The nanobody studied here covered a surface of the cell division protein SepF in which helix lies beside β-strand. The helical part offered charged and polar side chains around a few hydrophobic ones, while the strand part exposed backbone groups and was flanked by loops bearing acidic and basic residues. Nothing was measured in the laboratory: all structures and all changes in binding were computed.

SepF target sequence: MVKQLIEKLKGIKGKIMQPKEGGSSEEFVELEPIPKKPAAKIYCEKYTLEEFEDVKYILNALRTGYVITIINIKPLAEKSRVELQRAINKIKKTTETLDGQVIAIDEDWVIAAPGFVEIRKGQKGSVE

Starting nanobody sequence: QVQLVETGGGLVQTGGSLRLSCKASGRNFELYNMGWFRQAPGKERDFVAKIGAIEEITTYADSVKGRFTISRDNASNMVYLLMNNLKPEDTAVYYCAADSNLNSGSTNWRDYDYWGQGTQVTVSS

Numbering is sequential along each chain and follows no antibody scheme. In the starting complex, the binder's CDR1 reached from the target's Asp106–Asp108 loop to helical Arg81 and Ile88, and CDR2 lay along the helix from Gln85 to Lys93. CDR3 paired with the target strand at Val102 and Ala104 and also met Lys121. Each variant was made from, and compared with, the best design up to that point, called the parent.

## Variant 1: Gly26 to Lys

Binder Gly26, in CDR1, only grazed target Glu107. Changing it to Lys left predicted binding essentially unchanged, and the substitution was not kept. The lysine lay against target Asp106 and Glu107 and hydrogen-bonded to the Asp106 backbone, while binder Gln1 lost its backbone hydrogen bond to Glu107. No salt bridge formed despite the acidic surroundings, and the exchange of exposed contacts was probably an even one.

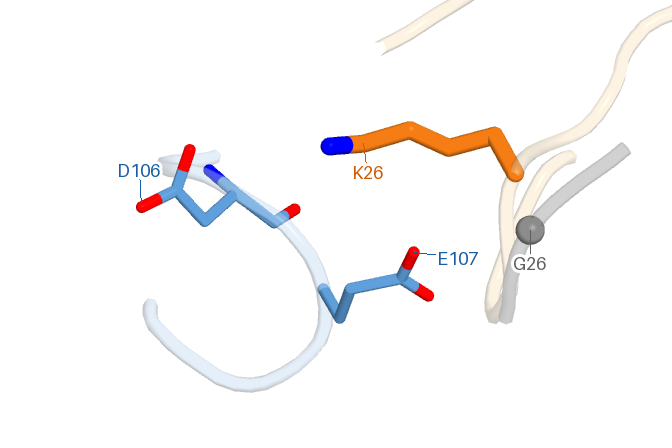
Binder Gly26 to Lys beside target Asp106 and Glu107, with the old residue in gray, the new one in orange and the target's residues in blue. Each close-up shows one of several predicted models, with close polar atoms joined by dashes; the text goes by what most predictions agree on, which may be fewer bonds.

## Variant 2: Arg27 to Ser and Asp113 to His

In CDR1, Arg27 formed salt bridges with target Glu107 and Asp108, although it also sat near the like charge of target Lys74. In CDR3, Asp113 was paired with target Lys121. With Ser and His in their respective places, the variant was expected to be a weaker binder and was dropped.

Ser27 hydrogen-bonded to the backbone of target Glu107 and His113 rested against Lys121, but the salt bridges at both positions were gone, as was the hydrogen bond from binder Gln1. A largely neutral histidine is a poorer partner for lysine than a carboxylate, which may have mattered, though the two effects could not be separated.

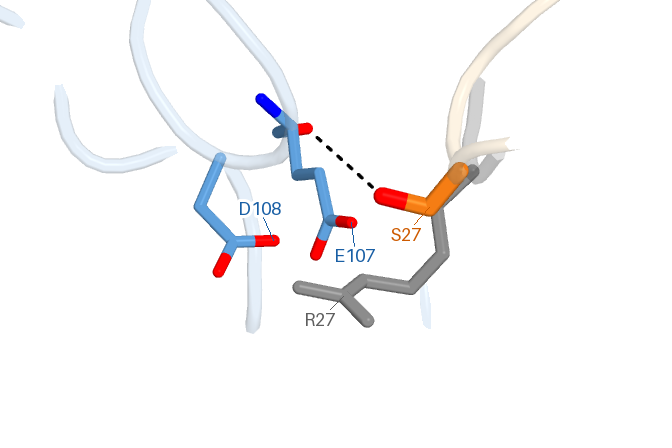
Binder Arg27 to Ser, with target Glu107 and Asp108.

## Variant 3: Arg27 to Gly and Ser100 to Tyr

Here the binder's Arg27, partner of the acidic loop, became Gly, and Ser100, which sat against target Ala104 and joined it backbone to backbone, became Tyr. The result was a predicted loss, so the parent was retained.

Gly27 hardly reached the loop. Tyr100 kept the backbone pairing and spread over target Ile103 and Lys121, but binder Gln1 and Tyr112 lost their backbone hydrogen bonds to the target. The ring may have crowded the space near Lys121, and glycine may have loosened CDR1.

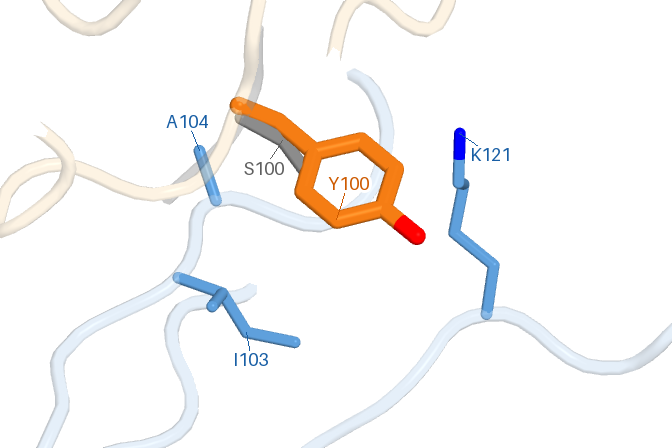
Binder Ser100 to Tyr, with target Ile103, Ala104 and Lys121.

## Variant 4: Asn101 to Asp

Asn101 of CDR3 lay against Ile103 on the target strand. Its replacement by Asp, of nearly identical shape but negatively charged, gave a predicted gain, and this variant became the parent.

Asp101 kept the Ile103 contact and added a hydrogen bond to target Gln101. Nearby, binder Asp99 formed a salt bridge with target Lys121, while binder Tyr112 gave up its backbone hydrogen bond to that lysine. The carboxylate, a good hydrogen-bond acceptor, probably helped settle CDR3 along the strand.

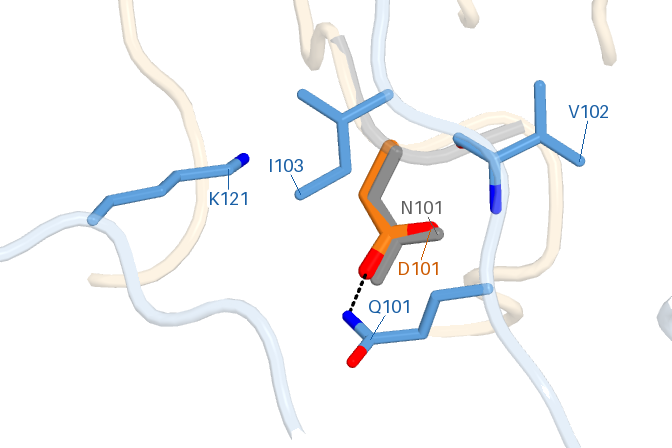
Binder Asn101 to Asp, with target Gln101, Val102, Ile103 and Lys121.

## Variant 5: Glu55 to Arg and Leu102 to Met

Glu55 of CDR2 formed salt bridges with target Lys92 and Lys93. Leu102 of CDR3 touched target Lys92, Val102 and Ile103 and paired with the Val102 backbone. Substituting Arg and Met, respectively, produced a large predicted loss, and the variant was discarded.

The binder could not be placed reliably on the target, so no new contacts could be assigned. The charge reversal was the likelier cause, since it would set an arginine against neighboring lysines, whereas Met preserves the hydrophobic character of Leu.

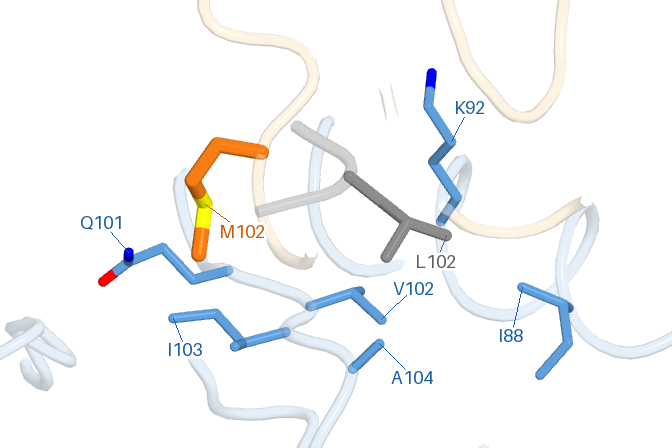
Binder Leu102 to Met, laid onto the parent's pose, with target Ile88, Lys92, Val102, Ile103 and Ala104.

## Variant 6: Asn103 to Thr

Asn103 of CDR3 touched target Gln101 and hydrogen-bonded to target Thr95 and the Val102 backbone. The Thr variant was expected to be a stronger binder and was carried forward.

Thr103 gave up the bond to Thr95 but preserved the one to the Val102 backbone, and it nestled against target Glu96, Gln101 and Val102. Binder Leu102 also came into contact with target Ala104. Threonine combines a hydroxyl with a compact, branched shape suited to extended backbone, which may have improved the fit where helix meets strand.

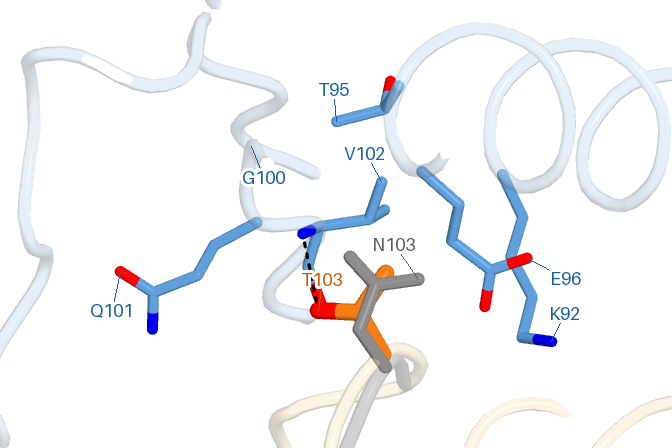
Binder Asn103 to Thr, with target Thr95, Glu96, Gln101 and Val102.

## Variant 7: Glu30 to Leu

Glu30 of CDR1 formed a salt bridge with Arg81 on the target helix. Leu in its place brought no appreciable change in predicted binding and was not adopted.

Leu30 lay against target Arg81 and Gln85, and binder Leu31 gained contact with target Ala104. The salt bridge disappeared, along with a backbone hydrogen bond from binder framework residue Asn74 to Arg81. Nonpolar contact with the stems of these long target side chains apparently made up for the polar losses.

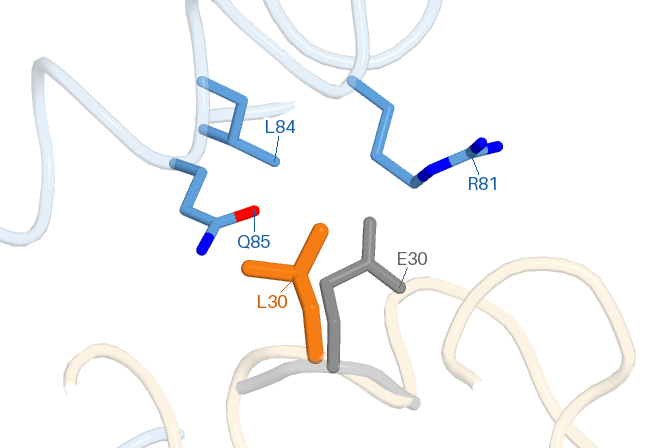
Binder Glu30 to Leu, with target Arg81, Leu84 and Gln85.

## Variant 8: Glu30 to Tyr

The same binder glutamate, paired with target Arg81, was next changed to Tyr. Predicted binding was comparable to that of the parent, which stayed in place.

The ring covered target Arg81, Leu84 and Gln85. Elsewhere, binder Arg27 lost its salt bridge to Glu107, and binder Tyr32 and Ile54 drew away from target Ala104 and Gln85, respectively. Position 30 thus seemed to accept quite different side chains, with new contacts offsetting those surrendered.

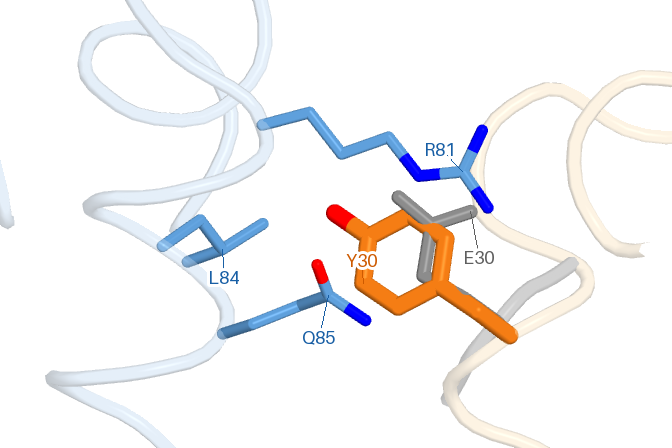
Binder Glu30 to Tyr, with target Arg81, Leu84 and Gln85.

## Variant 9: Ile54 to Leu and Leu102 to Met

In the parent, Ile54 of CDR2 rested on target Gln85, Ile88 and Asn89, while Leu102 of CDR3 contacted target Lys92 and the strand from Val102 to Ala104. Changing them to Leu and Met, respectively, yielded a predicted gain, and both substitutions entered the parent.

Leu54 touched the same residues as Ile had. Met102 kept the backbone pairing with target Val102, left Ile103 and reached Ile88 and Val110. Its flexible, unbranched chain may have better filled the hydrophobic space between helix and strands, although neither substitution was examined alone. The accommodation of Met here also pointed to Arg55 as the difficulty in variant 5.

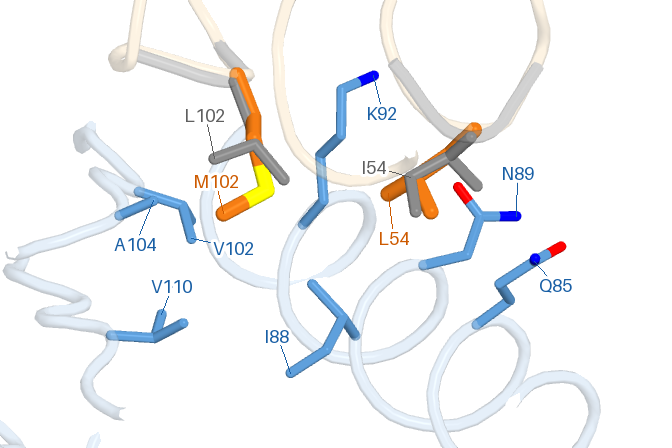
Binder Leu102 to Met and Ile54 to Leu, with target Gln85, Ile88, Asn89, Lys92, Val102, Ala104 and Val110.

## Variant 10: Thr103 to Ile

Binder Thr103, which touched target Glu96, Gln101 and Val102 and hydrogen-bonded to the Val102 backbone, was replaced by Ile. A weaker binder was predicted, and Thr was retained.

The isoleucine extended to target Lys92 and Thr95 but had no hydroxyl for the hydrogen bond, and binder Met102 lost contact with Lys92. Broader contact probably failed to compensate for leaving a target backbone group without its partner.

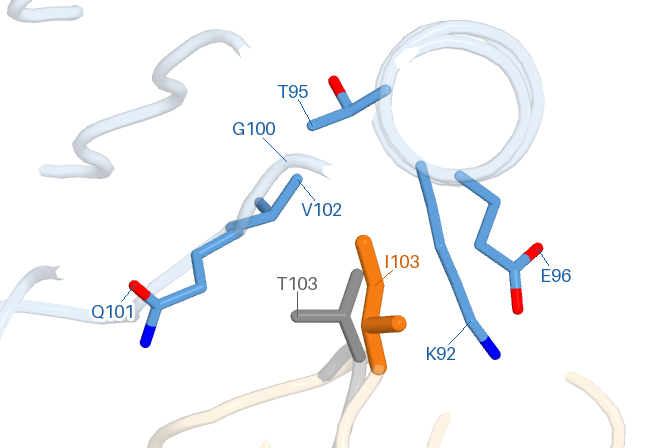
Binder Thr103 to Ile, with target Lys92, Thr95, Glu96, Gln101 and Val102.

## Variant 11: Arg27 to Gln and Asp101 to Tyr

Binder Arg27, salt-bridged to target Glu107 and Asp108, became Gln, and binder Asp101, which engaged target Gln101 and Ile103, became Tyr. Together they caused a predicted loss and were set aside.

Gln27 still touched Glu107, without any charge pairing. Tyr101 stayed on target Ile103 but abandoned Gln101, hydrogen-bonding instead to the target backbone from Ile119 to Lys121. Binder Asn77 also gained a hydrogen bond to target Arg81. These additions may have been worth less than the carboxylate at position 101, but this variant alone could not apportion the loss.

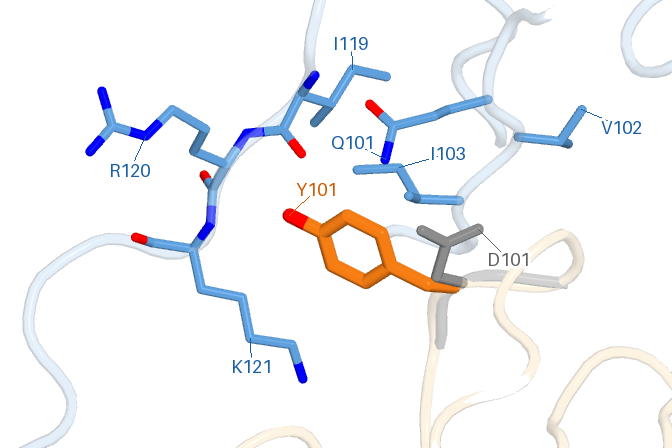
Binder Asp101 to Tyr, with target Gln101, Ile103, Ile119, Arg120 and Lys121.

## Variant 12: Asp101 to Glu

Binder Asp101, hydrogen-bonded to target Gln101 and resting on Ile103, was lengthened to Glu. The variant was expected to bind about as well as the parent, so Asp remained.

Glu101 preserved the hydrogen bond and leaned on target Gln101 in place of Ile103. An acidic group able to reach that glutamine appeared to matter more than the exact length of the side chain.

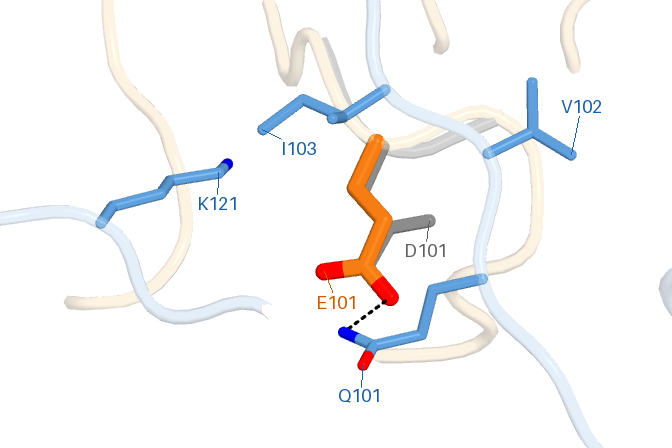
Binder Asp101 to Glu, with target Gln101, Val102, Ile103 and Lys121.

## Variant 13: Ser100 to Phe

Ser100 of CDR3, in contact and backbone-paired with target Ala104, was changed to Phe. This variant was expected to be a weaker binder and was not pursued.

Like Tyr in variant 3, Phe100 kept the pairing and added contact with target Ile103 and Lys121. The contacts offered no clear explanation for the loss, but both aromatic variants were consistent with a preference for a small residue here.

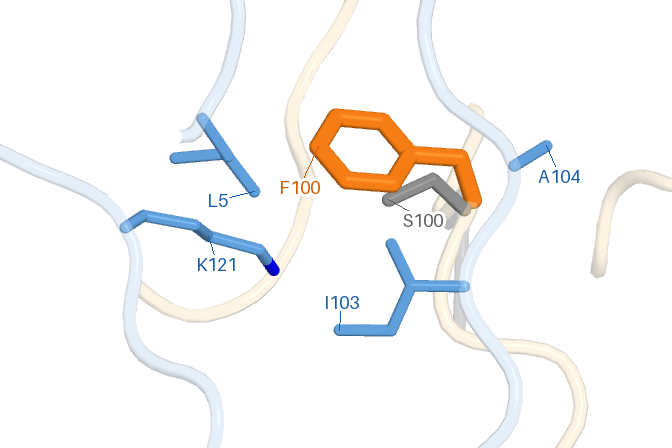
Binder Ser100 to Phe, with target Leu5, Ile103, Ala104 and Lys121.

## Variant 14: Arg27 to Gln

Binder Arg27, which paired with target Glu107 and Asp108 close to Lys74, was changed to Gln with no accompanying substitution. The predicted effect was neutral, and the parent was kept.

Gln27 merely brushed the acidic loop. The arginine's salt bridges therefore seemed to contribute little overall, perhaps because they were exposed to solvent and offset by repulsion from Lys74. This implicated Tyr101 in the loss of variant 11 and cast suspicion on the CDR3 substitutions in variants 2 and 3.

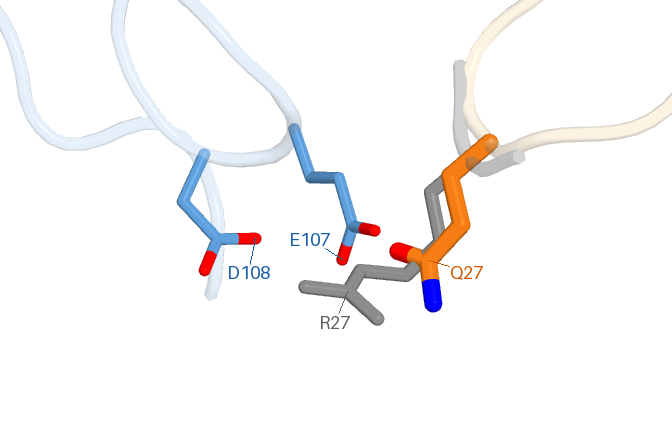
Binder Arg27 to Gln, with target Glu107 and Asp108.

## Variant 15: Thr103 to Pro and Asp111 to Trp

Within CDR3, Thr103 hydrogen-bonded to the backbone of target Val102, and the backbone of Asp111 bonded to target Lys121. With Pro and Trp at these respective positions, the variant was expected to be a much weaker binder and was rejected.

No dependable binding arrangement emerged from which to read contacts. Proline lacks a hydroxyl and constrains the backbone, so it may have disturbed the strand pairing, while tryptophan may have been too bulky near Lys121. Either could have been responsible.

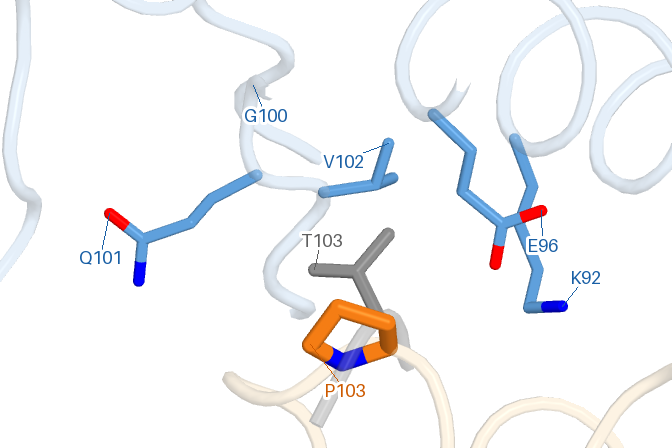
Binder Thr103 to Pro, laid onto the parent's pose, with target Lys92, Glu96, Gln101 and Val102.

## Final design

The best design was variant 9, which differed from the start by Ile54 to Leu, Asn101 to Asp, Leu102 to Met and Asn103 to Thr. It was expected to be a much stronger binder than the starting nanobody, and its interface was modelled with confidence.

Final nanobody sequence: QVQLVETGGGLVQTGGSLRLSCKASGRNFELYNMGWFRQAPGKERDFVAKIGALEEITTYADSVKGRFTISRDNASNMVYLLMNNLKPEDTAVYYCAADSDMTSGSTNWRDYDYWGQGTQVTVSS

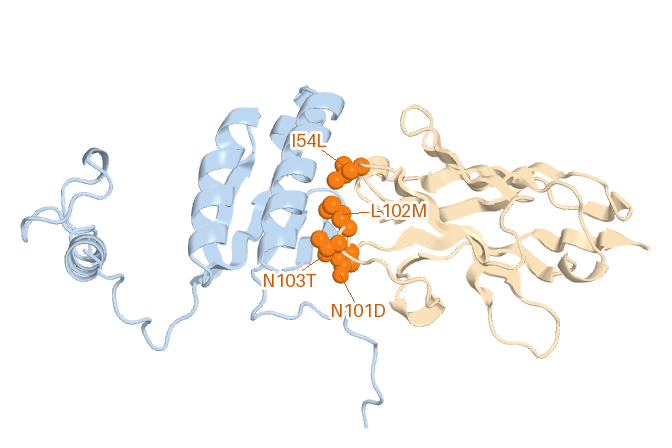
The whole final complex, with SepF in pale blue, the nanobody in pale orange and the side chains that differ from the start as orange spheres.

## What the predictions favored at this surface

The predictions favored an interface centered on binder residues 100 to 103, paired backbone to backbone with target Val102 and Ala104. They preferred small Ser at binder position 100, Asp or Glu at 101 facing target Gln101, a hydrophobic chain such as Met at 102 reaching target Ile88 and Val110, and Thr at 103 bonding to the target backbone. Around this core, the favored design placed Leu54 on the target helix, Glu55 opposite target Lys92 and Lys93, and Asp99 and Asp113 beside target Lys121. CDR1 was more permissive, accepting Lys26, Gln27, Leu30 or Tyr30 with no predicted benefit.

The predictions argued against aromatic rings at binder position 100 and a purely hydrophobic side chain at 103. On the less direct evidence of paired substitutions, they also discouraged Tyr at 101, a positive charge at 55, removal of the acid at 113, and Pro103 combined with Trp111.